# Reading an antibody interface with an anti-sigma factor antagonist

The target is an anti-sigma factor antagonist from Actinomycetota: MSFTTKVHTDDGVVTIRLTGELDSRSAPSLNEIIVEATESTVRRLVLLAEDLTYMSSAGLRCLVFAHQKLGRGVDIVLVGATPEVAETIRLTGFDRSLVMQGATER

The starting antibody Fv, with heavy (HC) and light (LC) chains each numbered sequentially: VH: EVQLVESGAEVKKPGSSVKVSCKASGGTFNFDAISWVRQAPGQGLEWMGRILPFFGATRYAQKFQGRVTITADESTSTAYMELSSLRSEDTAVYYCARPDDDLDDNALGYWGQGTTVTVSS VL: QSALTQPASVSGSLGQSVTISCTGTSSEVGHRFVVSWYQQHPGKAPNLMIYDTDRPSGVSNRFSGSKSGNTASLTISGLQAEDEADYYCSSQGKKLTLVFGGGTKLTVL

The predicted pose of the binder on its target:
């Protein structure tokens, strides 16, 4: 129903657990969280997506923005994406710009 | 302040192709989907396809699959729609459009002025 | 092919309210039923009026959107002459496609 996040930072690894629906209503809040969490040096951004039930194009643009902000030296890892979210990412080609782990294929 | 400016009207013969351009300004070209929507005289809006310029990824409506090609040129902030094997039924106004700020691709807030393509024998 | 069904026309008197419906089927729309509404005057490009149930900046509060199940509704209150136009709904289809309804002509009496 609502979109929520939990953020943890350890030794340059920023981990964000995503819960709910990431769309035009929730993407701004995630964008702010990413900006704040990456003000310091970041070696890796980990997005835990097991409970992410939906991603719209606005949500995807939030991840693209993070990719641009962090640059090529910082991996963005998406863990546990649902089949629907993973398909959305693959249909756009963004799967080539991030690391997908544990995503299910249908 | 986003503007989409399309190329001028075209008159084409059946069997030929048309390529309409859409130059974007005032926004972030690479991150916003560019859709193409047409409207035949007296008819409704018909989505043809979309490109995500950053990825080069395209999606086309089933009806146009095989005849439409949508491309983008980042260096000029311009998207293109090419429709081949034209028929008289392809006579329409062709719009480019993109999402309103921070909204999903279903919320097309910015539209070009429309390009009239007339296909006549 | 329209996966979204709209009435062909509706009418209302100045100052009254009118509601335009947009009904989709789960087999032809995407995972979520989220509908945008556009107003189009003759000879002009469409103008986005409603995204889901939200009104974009600059759109009059006389326009409101609602939904129940697979039916979305656009309500225009306090009808004015300039509201006479064609109205389209759209929804995200399967695999990141977009679908428009057939359109509704609003006549202001």

Nothing here comes from measurement; every structure and every outcome is computed.

## LC CDR3 and the HC loops

Does methionine in place of LC Gln92 improve binding to the target?

Prediction: no, binding is neither better nor worse. This CDR3 glutamine only grazes target Tyr54, and methionine finds no lasting partner, so little is at stake directly. Some contacts shift elsewhere, but the starting design remains the incumbent, the one to beat.

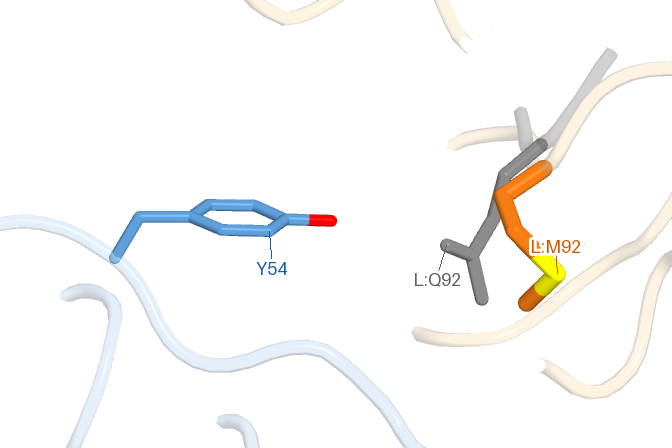
Methionine (orange) in place of LC Gln92 (gray), with target Tyr54 (blue). Each close-up shows one of several predicted models, with close polar atoms joined by dashes; a bond that most other predictions lack is treated as absent in the text.

What is the net effect of valine in place of LC Leu96?

Prediction: a net loss in binding. The CDR3 leucine rests against Leu91 on a target helix, whereas the valine candidate cannot be placed reliably. A side chain shorter by one carbon may fail to reach that hydrophobic partner. Leucine stays.

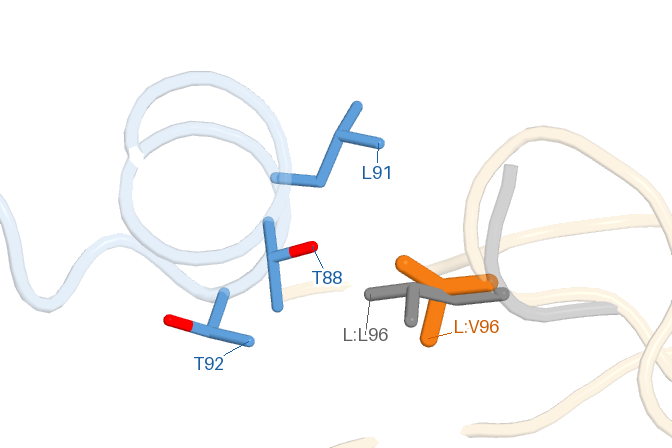
Valine in place of LC Leu96, with target Thr88, Leu91 and Thr92.

Does isoleucine in place of HC Phe54 help or hurt?

Prediction: it helps, and this candidate becomes the incumbent. In CDR2, phenylalanine lies against target Val64, while isoleucine meets Gln68, one helical turn along. Elsewhere, LC Lys95 gains packing with target Leu91, and HC Asp105 loses a hydrogen bond to target Ser57. A compact aliphatic group may fit this helix more comfortably than a ring.

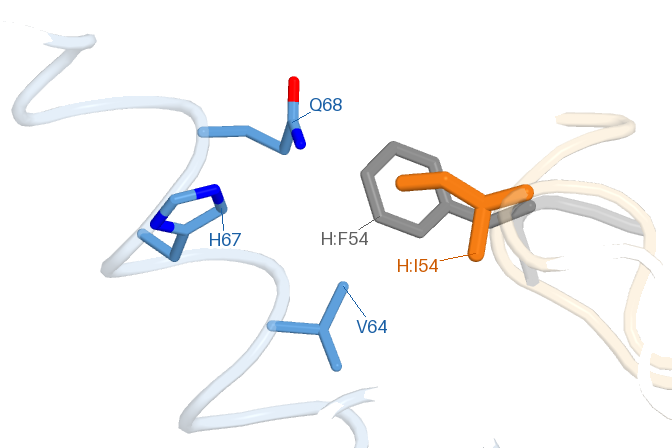
Isoleucine in place of HC Phe54, with target Val64, His67 and Gln68.

Does glutamine in place of HC Asp104 do anything to binding at all?

Prediction: yes, it weakens it greatly. The CDR3 aspartate hydrogen-bonds to target Ser56 and the backbone of Ala58, where a helix begins. Such sites often suit a short, negatively charged side chain. Glutamine is longer and neutral, a plausible mismatch, though the candidate yields no trustworthy structure to confirm it.

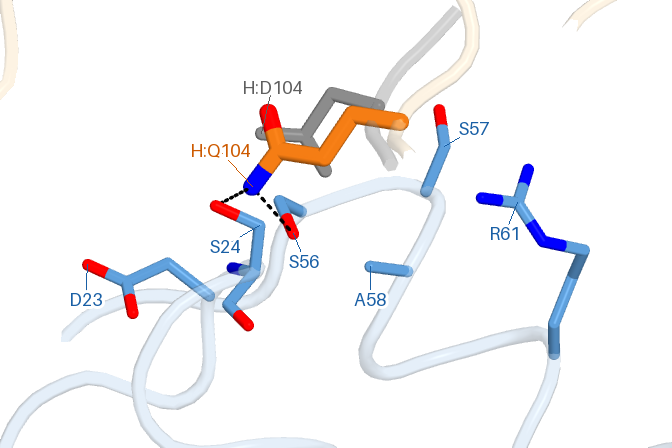
Glutamine in place of HC Asp104, with target Ser56, Ser57, Ala58 and Arg61.

Is isoleucine in place of LC Gln92 an improvement?

Prediction: no, a large regression. Glutamine only brushes target Tyr54 and Ser57, and the candidate's position on the target is uncertain, so contacts do not explain the loss. Since unbranched methionine is tolerated here, branching next to the backbone may disturb the loop itself.

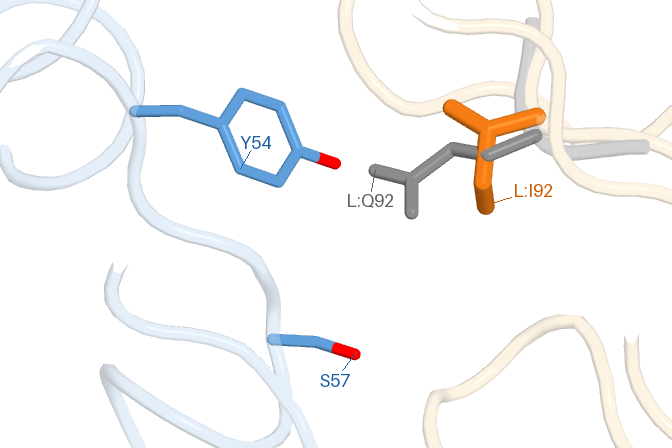
Isoleucine in place of LC Gln92, with target Tyr54 and Ser57.

## HC CDR2 and LC CDR1

What is the net effect when the incumbent takes tyrosine in place of HC Phe55?

Prediction: no net effect. The CDR2 phenylalanine nestles among target Val64, Thr92, Gly93 and Phe94. Tyrosine gives up Thr92 but hydrogen-bonds to target Ser97 and, through its backbone, to Arg96. The exchange appears to be even, and phenylalanine stays.

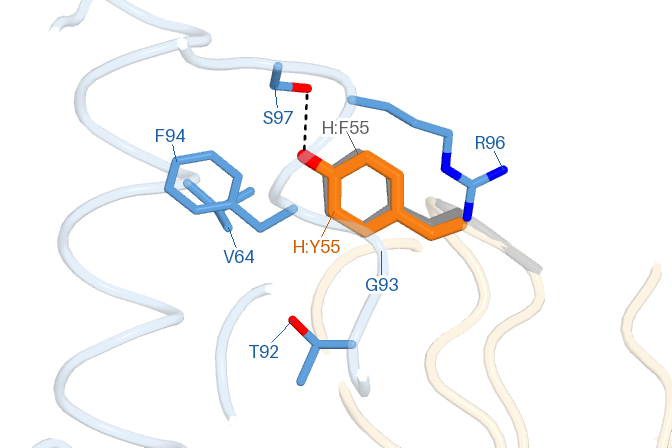
Tyrosine in place of HC Phe55, with target Val64, Thr92, Phe94, Arg96 and Ser97.

Does isoleucine in place of LC Arg32 help or hurt?

Prediction: it hurts. This CDR1 arginine lies along target Tyr54 and forms a salt bridge with Glu84. Isoleucine keeps only the packing. Losing a polar partner for the nearby acidic residues probably costs more than HC Asp104 recovers through new hydrogen bonds to target Ser57.

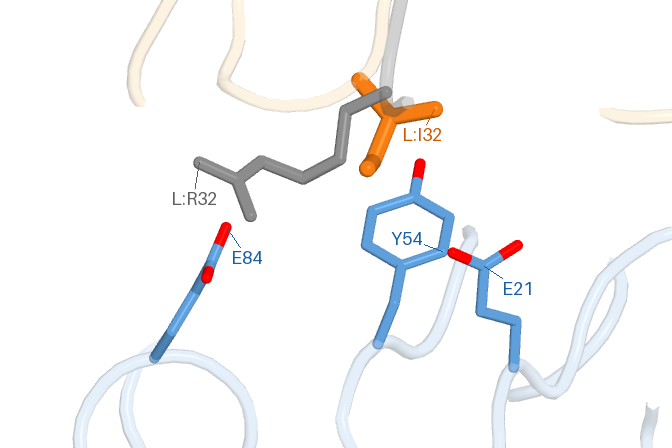
Isoleucine in place of LC Arg32, with target Glu21, Tyr54 and Glu84.

Does threonine in place of HC Phe55 affect binding at all?

Prediction: not really, it is neutral. Threonine loses target Val64, keeps Gly93 and Phe94, and trades packing against Thr92 for a hydrogen bond to that residue's backbone. Its own backbone bonds to target Arg96. Polar contacts seem to compensate for the missing ring, without displacing the incumbent.

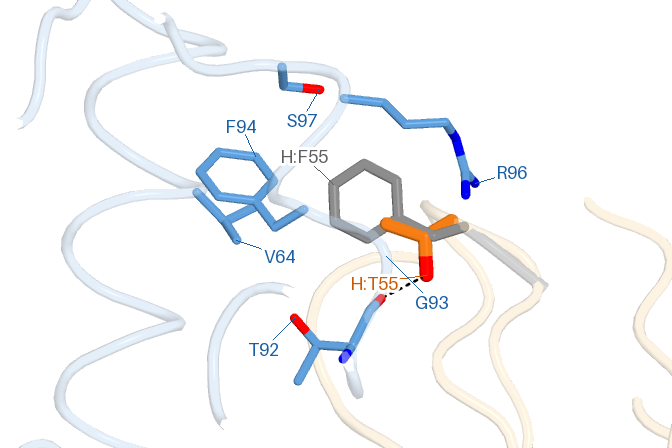
Threonine in place of HC Phe55, with target Val64, Thr92, Gly93, Phe94 and Arg96.

Does histidine in place of LC Arg32 improve binding?

Prediction: no, it is neither better nor worse. Histidine preserves the packing against target Tyr54 and replaces the Glu84 salt bridge with a hydrogen bond to Glu21. Set beside isoleucine, this suggests that a polar link to either glutamate is enough.

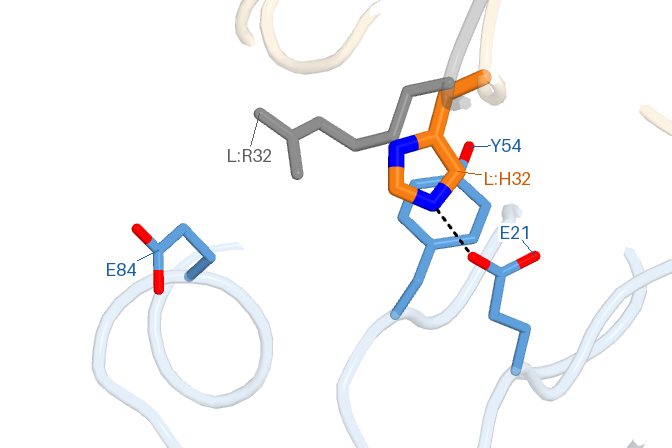
Histidine in place of LC Arg32, with target Glu21, Tyr54 and Glu84.

What is the net effect of lysine in place of LC Arg32?

Prediction: essentially none. Lysine also lies against target Tyr54, and its salt bridge goes to Glu21 instead of Glu84. A hydrocarbon stem with a positive tip apparently does the same job in either form. Arginine stays.

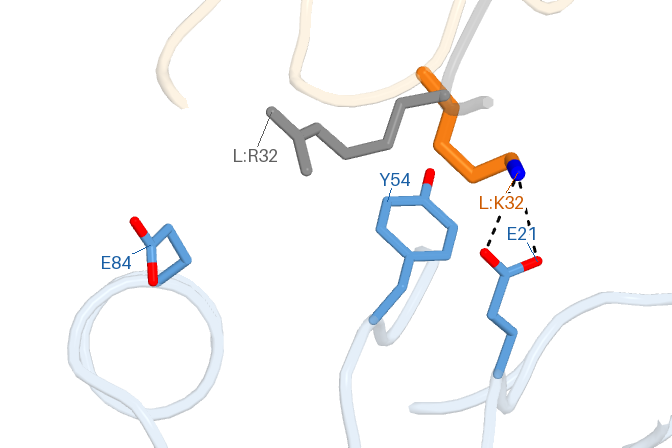
Lysine in place of LC Arg32, with target Glu21, Tyr54 and Glu84.

## HC CDR3 and LC CDR2

Does asparagine in place of HC Asp104 help or hurt?

Prediction: it hurts badly. No dependable complex emerges, so the fate of the hydrogen bonds to target Ser56 and Ala58 is unknown. Asparagine nearly matches aspartate in size, which means length alone cannot explain the losses here. Both amides lack the negative charge, making that the likelier cause.

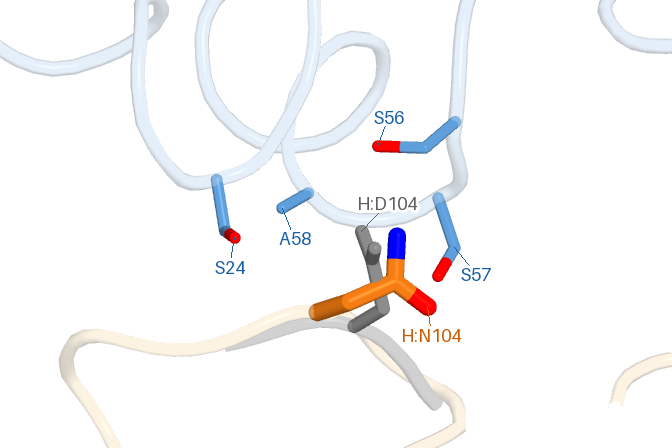
Asparagine in place of HC Asp104, overlaid on the incumbent's pose, with target Ser24, Ser56, Ser57 and Ala58.

Does isoleucine in place of LC Thr53 do anything to binding?

Prediction: not really. The CDR2 threonine hydrogen-bonds to target Arg25, which isoleucine merely skims. That bond seems dispensable, perhaps because water can satisfy the arginine about as well. The change is not kept.

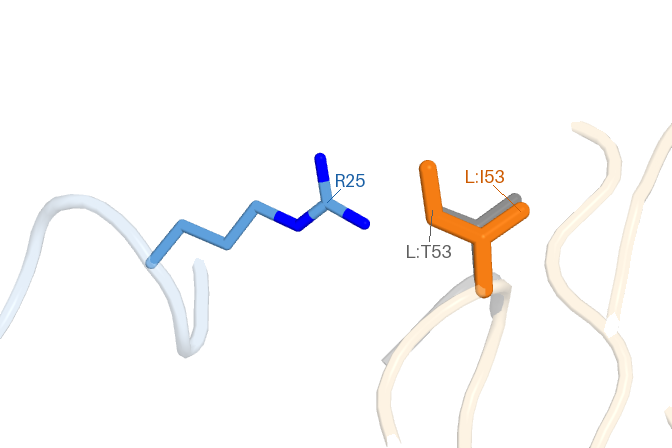
Isoleucine in place of LC Thr53, with target Arg25.

Is alanine in place of HC Leu103 an improvement?

Prediction: no, binding is about the same. This CDR3 residue hydrogen-bonds to target Arg61 through its backbone, and alanine does likewise. The larger side chain probably contributes little, though the incumbent retains it.

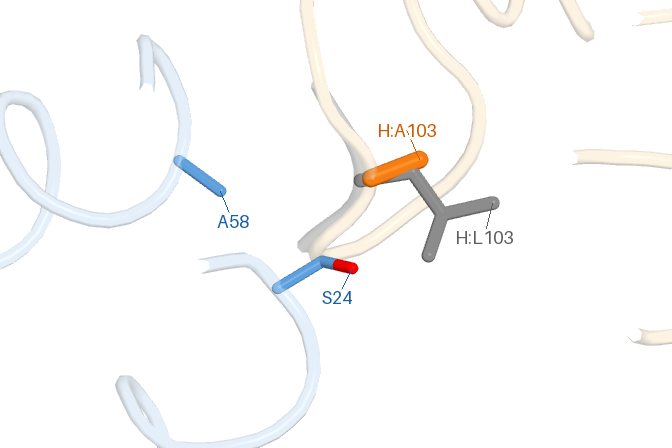
Alanine in place of HC Leu103, with target Ser24 and Ala58.

## The HC against the target's helices

What is the net effect of isoleucine in place of HC Phe31?

Prediction: a net gain in binding, and the change is carried forward. In CDR1, isoleucine keeps the packing against target Val64 and Gln68 and adds Phe65, while losing a backbone hydrogen bond to Arg61. HC Phe55 now also reaches target His67 and Ser97.

There are costs. HC Ile54 leaves target Gln68, and target Arg61 loses its links to HC Leu103 and Asp105 while sitting near the similarly charged HC Arg98. A better hydrophobic fit along the helix may outweigh all this.

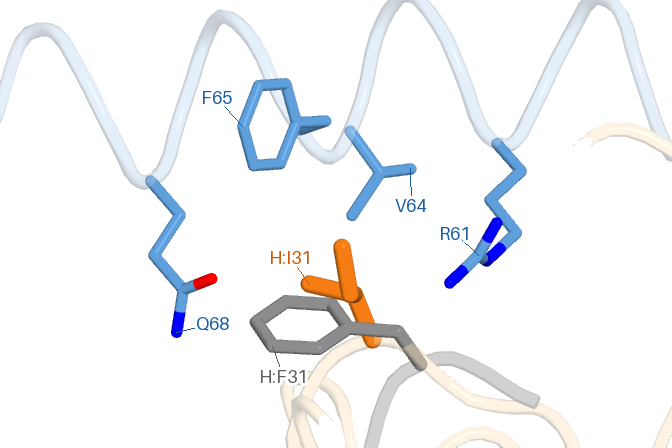
Isoleucine in place of HC Phe31, with target Arg61, Val64, Phe65 and Gln68.

Does tyrosine in place of HC Asp32 help or hurt?

Prediction: it helps, giving a new incumbent. The CDR1 aspartate forms a salt bridge with target Arg61, whereas tyrosine packs against it, as aromatic rings often do with arginine. That arginine gains hydrogen bonds to the backbones of HC Asp101 and Leu103 and is no longer close to HC Arg98. HC Asn30 also bonds to target Gln68, although LC Gln92 loses a bond to target Ser57. The benefit may come from this wider rearrangement as much as from the ring.

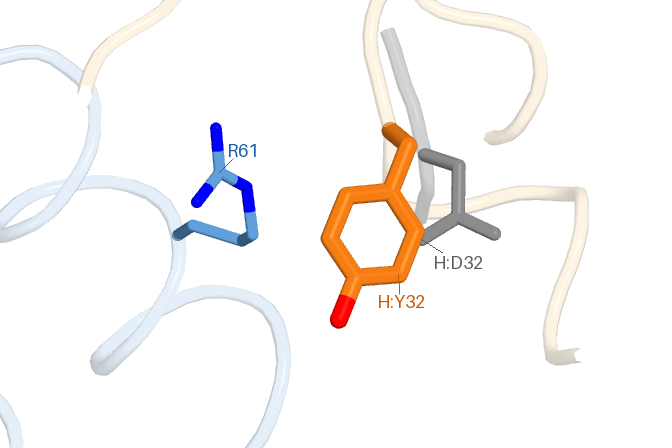
Tyrosine in place of HC Asp32, with target Arg61.

Does phenylalanine in place of HC Arg59 make any difference to binding?

Prediction: not really, it is neutral. The CDR2 arginine hardly reaches target Leu91, while phenylalanine settles against Leu91 and Thr92. However, HC Leu52 loses target Thr92, and LC Lys95 loses both target Leu91 and its salt bridge to Glu87. The ring seems mostly to take over surface that other residues already cover. Arginine stays.

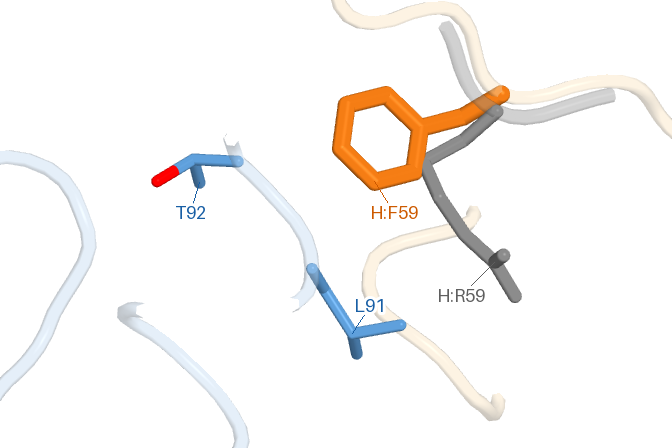
Phenylalanine in place of HC Arg59, with target Leu91 and Thr92.

## The interface as a whole

The best design carries isoleucine in place of HC Phe31, tyrosine in place of HC Asp32 and isoleucine in place of HC Phe54, with the LC unchanged. It is predicted to bind far better than the start, and its interface is modelled with confidence.

Its sequence: VH: EVQLVESGAEVKKPGSSVKVSCKASGGTFNIYAISWVRQAPGQGLEWMGRILPIFGATRYAQKFQGRVTITADESTSTAYMELSSLRSEDTAVYYCARPDDDLDDNALGYWGQGTTVTVSS VL: QSALTQPASVSGSLGQSVTISCTGTSSEVGHRFVVSWYQQHPGKAPNLMIYDTDRPSGVSNRFSGSKSGNTASLTISGLQAEDEADYYCSSQGKKLTLVFGGGTKLTVL

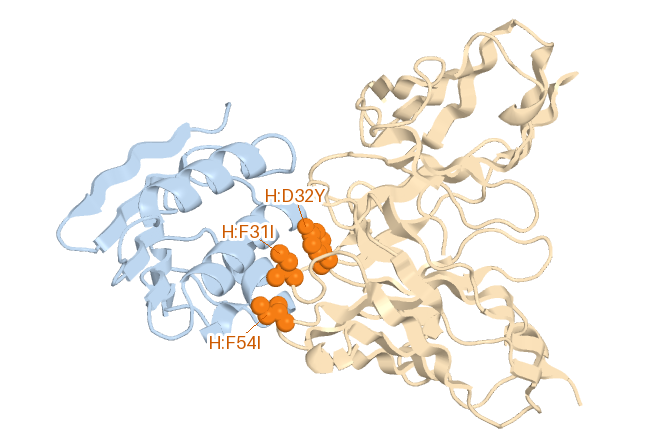
The whole final complex, with the target pale blue, the binder pale orange and the side chains that differ from the start as orange spheres.

What does this target want from a binder? The predictions favor aspartate at HC 104, bonding to target Ser56 through Ala58, with HC Asp105 alongside pairing with target Arg61. Along that helix they favor isoleucine over phenylalanine at HC 31 and 54, against target Val64, and tyrosine at HC 32, against Arg61. On the LC they favor leucine at 96, reaching target Leu91, and arginine, lysine or histidine at 32, able to lie against target Tyr54 while engaging a glutamate.

There is latitude at HC 55, which contacts the target broadly yet accepts tyrosine or threonine, and the changes tried at HC 59, HC 103 and LC 53 are neutral. The predictions argue against valine at LC 96 and isoleucine at LC 32, and most strongly against isoleucine at LC 92 or a neutral amide at HC 104.